Biochemist: The surface this nanobody covers is the N-terminal strand and adjoining loops of a pentapeptide repeat-containing protein from Bacteroidota.

The target sequence is: MFSFKFDNCIMDYCTFYGTKLDKTHFIKCSLKEVDFSEANLSSSFFTESDLTGALFSNTNLQKTNFRTATNFAIDPEFNKMKEAKFNSFQLEGLLYKYGLDVE

The starting nanobody is: QVQLVETGGGLVQAGGSLRLSCAASGRTISNYAMAWFRQAPGTEREFVALIFSNGGTGYADSVKGRFVISRDNDKNMAYLQMNSLKSEDTAIYYCGALPLNRRYIIIIASQYDYWGQGTQVTVSS

In silico complex, binder last:
């Protein structure tokens, strides 16, 4: 009941609240405003996927790959993020709540 | 309201293929996500595959690479091509439809309002 592969899906405003999504691949998906709160996304991939407004609260993101994901905003204090994978030029999505002035 | 009728089930040997069809009526499926779920005896109805109106697809990992979901909006049909069938694929297969007009958990059967009667697929060894 877990580990899925979604390709080119427009899932805007859907929810995966409280679901088991371990090792799930989202490939070229639109995930705007999707609620991932309470989900297990450990070892999952957001490949070339748009996460504008997607919610992550108490979400297991251990080893989750965001390296090609866009527009995410994730508070590290409210999610399990050990070994989560990011592009080094996109880390501002983890710091959004601090209102940093970044050039 | 959408009415759905599945056809194409049957008995097939392991390694064989079947193509399931889902005929829709009452409304065009062009604005719906169409999905296949399956249920083996003593289990809950589980997600198999989904196709969005734009052609985007989702698969359970257990069927990826073996099953291909498709749709024909002009004929108001959805299809599931099942290849390399295994005994574990034995189940009643159900077609479901989602209008995506509110927040849905698209991989959970209880979230779907429209179902067909199901078609039996039996894979013998």

Structural biologist: All structures and binding effects here are computed estimates, untested by experiment. Numbering is sequential along each chain, with no antibody scheme. Each design is compared with the incumbent, the best so far.

Biochemist: Take Y59K with I107V. Binder Y59 in CDR2 pairs backbones with target K5, and I107 in CDR3 packs against target F4, F6 and F16. Is tighter binding predicted?

Structural biologist: No, weaker. Both positions keep their contacts, but binder I106 loses target F6. Shorter valine may loosen the packing, or lysine may be unwelcome beside target K5.

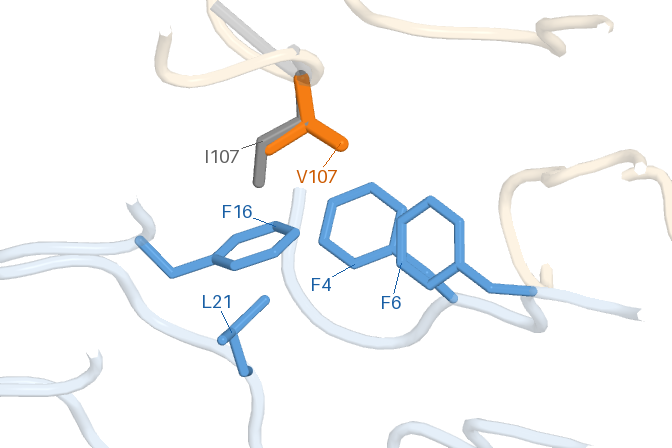
I107V near target F4, F6, F16 and L21, with the old side chain gray, the new orange and the target blue. The close-ups each come from a single predicted structure, whose polar contacts are dashed; the text follows the consensus of the predictions, so the two can differ.

Biochemist: Do N54D and Y104L enhance modeled binding? Binder N54 hydrogen-bonds to target N8's backbone and touches I10; binder Y104 pairs backbones with target T15.

Structural biologist: No, they reduce it greatly. L104 keeps the pairing and D54 still touches target I10, but the N8 bond goes. Aspartate lacks asparagine's hydrogen-bond donor, a plausible cause, though neither mutation is isolated.

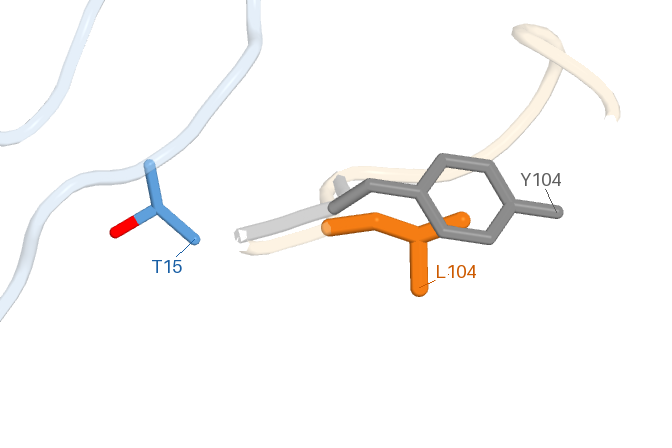
Y104L beside target T15.

Biochemist: Binder I106 rests against target F6, M11 and F16. True or false: predictions favor I106T.

Structural biologist: False; they strongly disfavor it, and no reliable binding pose emerges. A hydroxyl probably suits this greasy patch poorly.

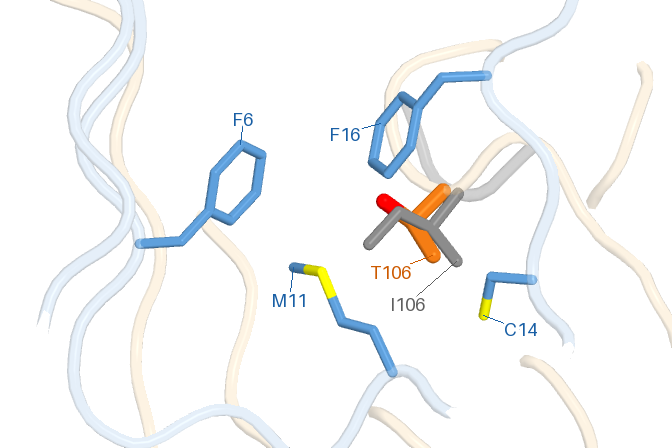
I106T among target F6, M11, C14 and F16.

Biochemist: Binder G56 in CDR2 grazes target D7, N8 and C9. Is G56A predicted to be beneficial, detrimental or neutral?

Structural biologist: Highly detrimental, with no convincing placement on the target. Perhaps even a methyl crowds this spot, or the loop needs glycine's backbone freedom.

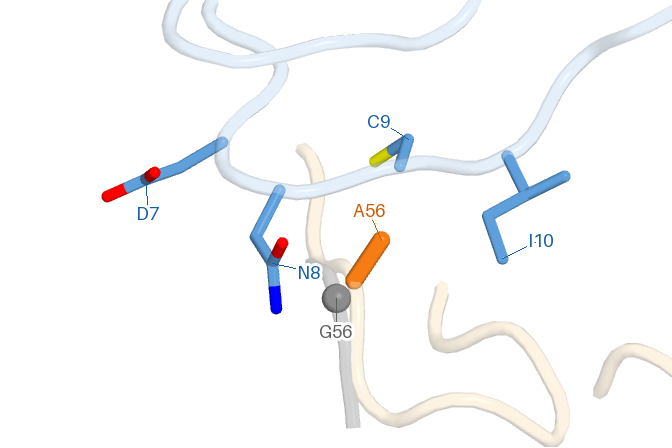
G56A laid onto the incumbent's pose, near target D7, N8, C9 and I10.

Biochemist: Is I106H, replacing the isoleucine against target F6, M11 and F16, a predicted improvement?

Structural biologist: No, a large step backward. Histidine trades all three for target C14, while binder I105 gains target T19. The polar ring apparently cannot settle into the hydrophobic patch.

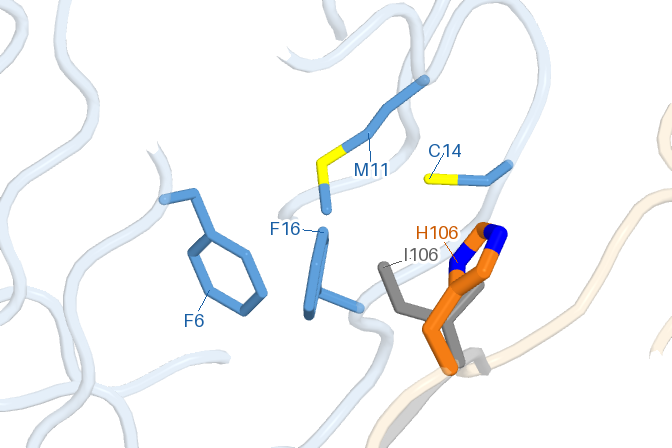
I106H with target F6, M11, C14 and F16.

Biochemist: Before I order Y59I with L100P, do they hurt modeled binding? Binder Y59 has its backbone bond to target K5, and L100 in CDR3 just brushes target C14.

Structural biologist: No, the pair is essentially neutral. I59 retains the bond and P100 has no consistent contact, suggesting neither original side chain is essential.

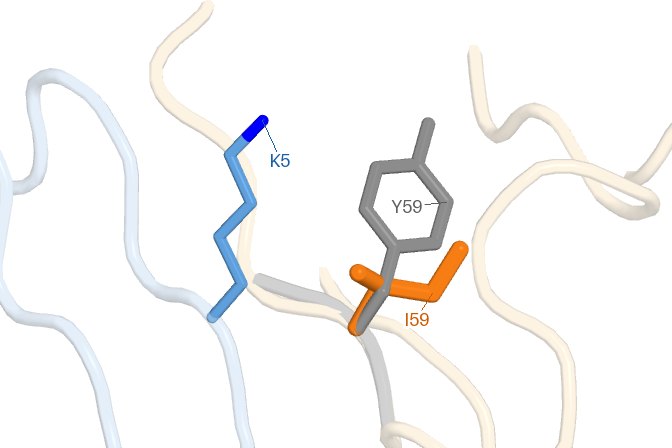
Y59I beside target K5.

Biochemist: Y104H changes the residue pairing with target T15. Should it bind more tightly than the incumbent?

Structural biologist: No, about as tightly in the model. The bond survives, presumably because it runs between backbones and needs no tyrosine.

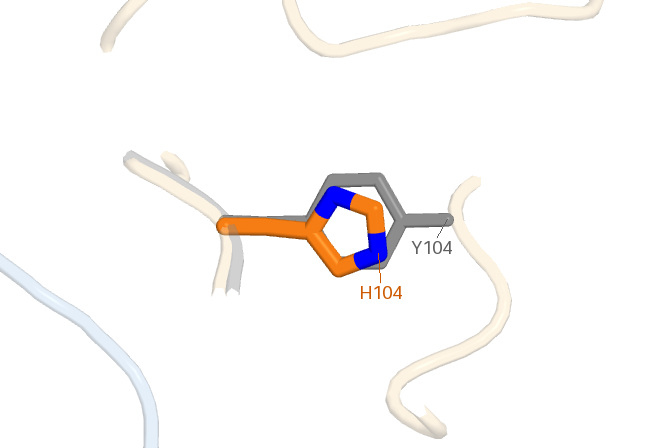
Y104H, with no target residue close enough to be drawn.

Biochemist: Binder G58 in CDR2 lightly touches target K5, F6 and C9. Does G58Y enhance predicted binding?

Structural biologist: No, it reduces it sharply, leaving the pose uncertain. Position 58 lies between two residues paired with the target's strand, where a ring probably has no room.

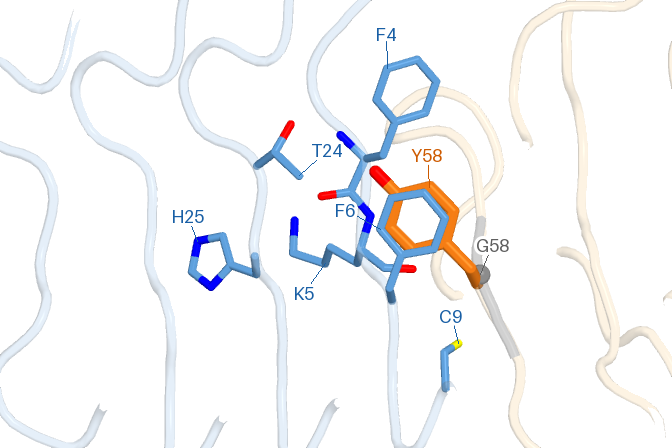
G58Y laid onto the incumbent's pose, near target F4, K5, F6 and C9.

Biochemist: Binder F52 in CDR2 lies against target C9 and M11, while G56 skims target D7 through C9. True or false: F52A with G56R would favor modeled binding.

Structural biologist: False; they disfavor it heavily, and no dependable complex forms. Losing the aromatic ring and crowding the glycine site could each contribute.

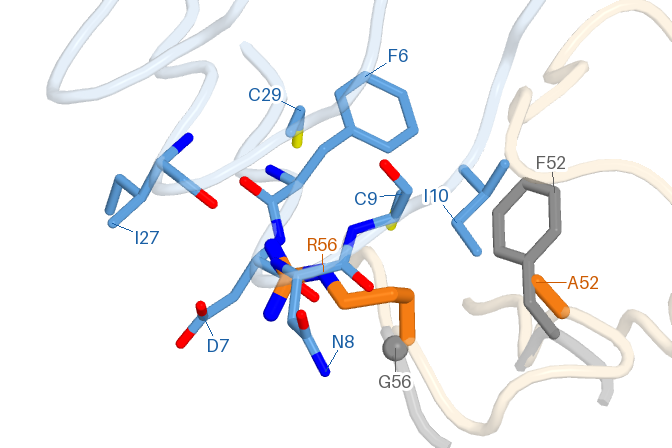
G56R and F52A laid onto the incumbent's pose, near target F6, D7, N8, C9 and I10.

Biochemist: Which predicted label fits I106W, at the contact with target F6, M11 and F16: beneficial, detrimental or neutral?

Structural biologist: Severely detrimental, without a trustworthy pose. Tryptophan is hydrophobic but probably too bulky.

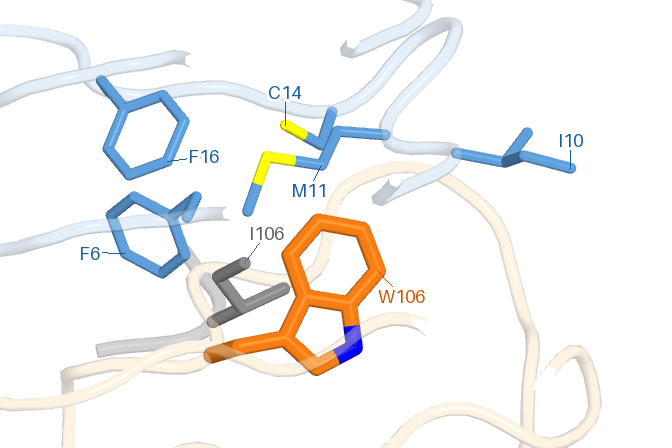
I106W amid target F6, I10, M11, C14 and F16.

Biochemist: And is I106V, facing those same three target residues, predicted to improve on the incumbent?

Structural biologist: Yes, an improvement, and it becomes the incumbent. Valine packs only on target F16, so contacts alone don't explain the gain. Since similarly sized threonine fares badly, I infer a preference for compact, nonpolar side chains.

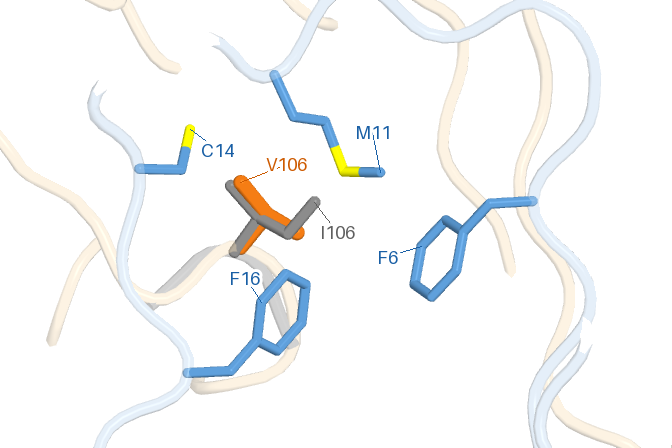
I106V near target F6, M11, C14 and F16.

Biochemist: On that background, do N101G and Y104V hurt predicted binding? Binder N101 in CDR3 has no stable target contact; Y104 pairs with target T15.

Structural biologist: No, they help, and both join the incumbent. V104 keeps the pairing. Binder R103 shifts from target Y13 to T15, and binder I105 picks up target T19. Glycine may ease the loop's bend, or valine favor an extended backbone, but their effects cannot be separated.

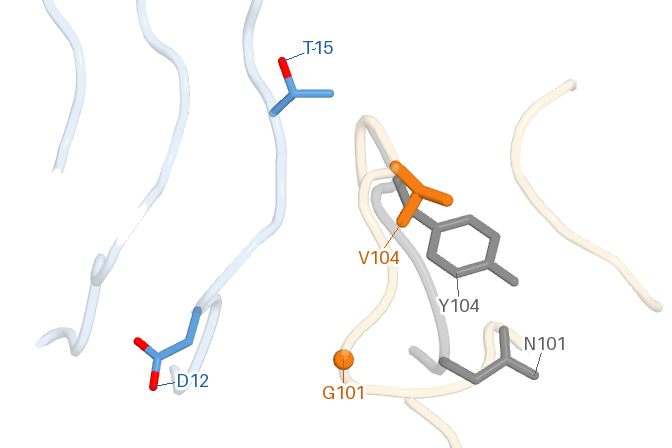
Y104V and N101G with target D12 and T15.

Biochemist: Binder R103 now touches target T15 and hydrogen-bonds to E33's backbone; binder I107 contacts target F4, F6 and F16. Is R103M with I107G expected to bind more tightly?

Structural biologist: No, far less tightly, and its placement is unreliable. Methionine lacks arginine's donors and glycine removes the hydrophobic packing; either could be responsible.

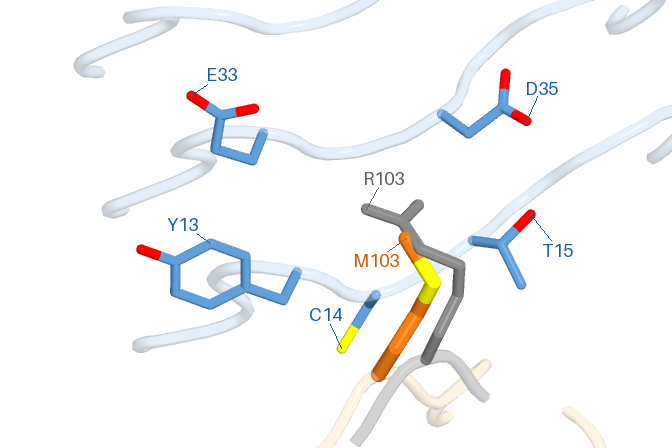
R103M near target Y13, C14, T15, E33 and D35.

Biochemist: Binder L50 in CDR2 makes slight contact with target F6. Does L50Y enhance computed binding?

Structural biologist: No, binding falls steeply, with no credible pose. Such light contact need not mean there is room for tyrosine.

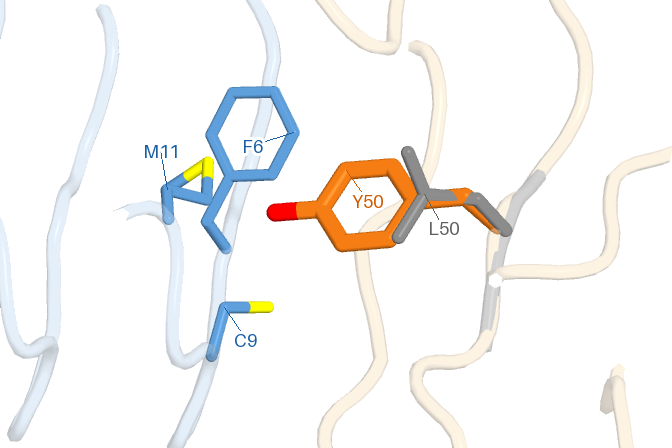
L50Y laid onto the incumbent's pose, near target F6, C9 and M11.

Biochemist: True or false: predictions favor R103T with I107G, replacing the arginine at target T15 and E33 and the isoleucine at the three phenylalanines.

Structural biologist: False; they strongly disfavor it, again without a settled pose. I107G is a shared suspect, but both designs containing it also lose the arginine.

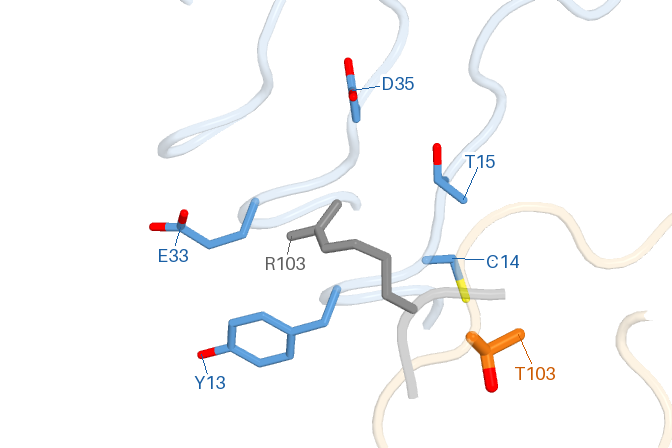
R103T near target Y13, C14, T15, E33 and D35.

Biochemist: In CDR3, binder P99 has no persistent target contact, and I105 rests on target T15 and T19. Are P99L and I105N together predicted beneficial, detrimental or neutral?

Structural biologist: Beneficial, and both are kept. L99 still makes no lasting contact. N105 hydrogen-bonds to target T19 and T15's backbone and packs against T15 and F16, while binder R103 gains bonds to the target's Y13 and C14 backbones. An amide plausibly suits these threonines, though removing proline may also reshape the loop.

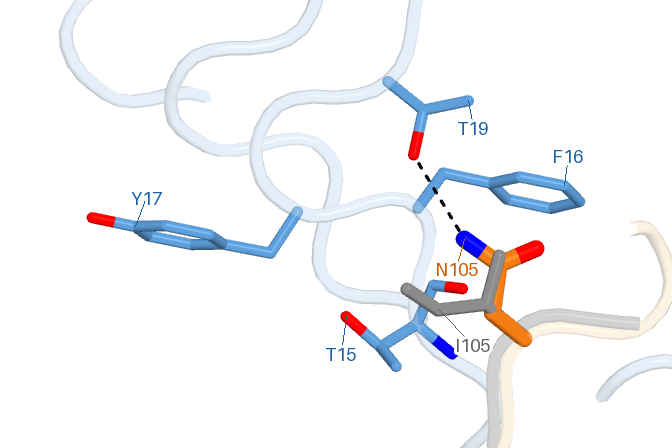
I105N with target T15, F16, Y17 and T19.

Biochemist: Which design is best overall?

Structural biologist: This one, carrying P99L, N101G, Y104V, I105N and I106V. It has a confidently modeled interface and is predicted to bind far better than the start.

Its sequence is: QVQLVETGGGLVQAGGSLRLSCAASGRTISNYAMAWFRQAPGTEREFVALIFSNGGTGYADSVKGRFVISRDNDKNMAYLQMNSLKSEDTAIYYCGALLLGRRVNVIIASQYDYWGQGTQVTVSS

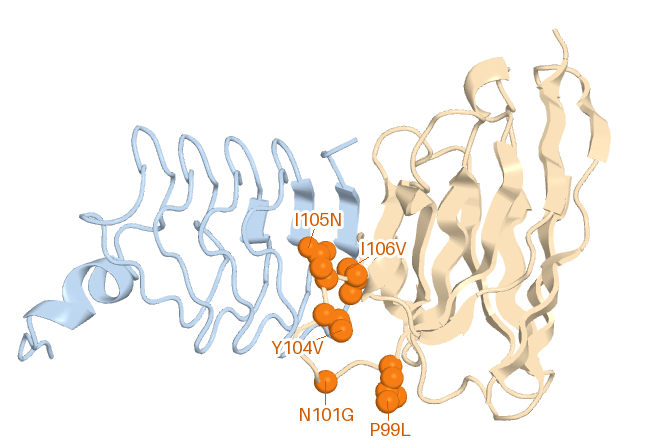
The final complex, target pale blue and binder pale orange, with changed side chains as orange spheres.

Biochemist: So what does this target want?

Structural biologist: The predictions favor backbone pairing around a hydrophobic center. Binder D61, Y59 and T57 pair with target S3, K5 and D7, and binder 104 with target T15; positions 59 and 104 allow some side-chain variety. Binder F47, L50, F52, V106 and I107 cover the target's nonpolar F4, F6, M11 and F16, with compact valine preferred at 106.

Around that center, the favored design has hydrogen-bonding side chains at binder N54, R103 and N105, though the evidence comes from paired mutations. The predictions argue against replacing binder G56 or G58, putting tyrosine at 50 or anything polar or bulky at 106, and removing R103 and I107 together.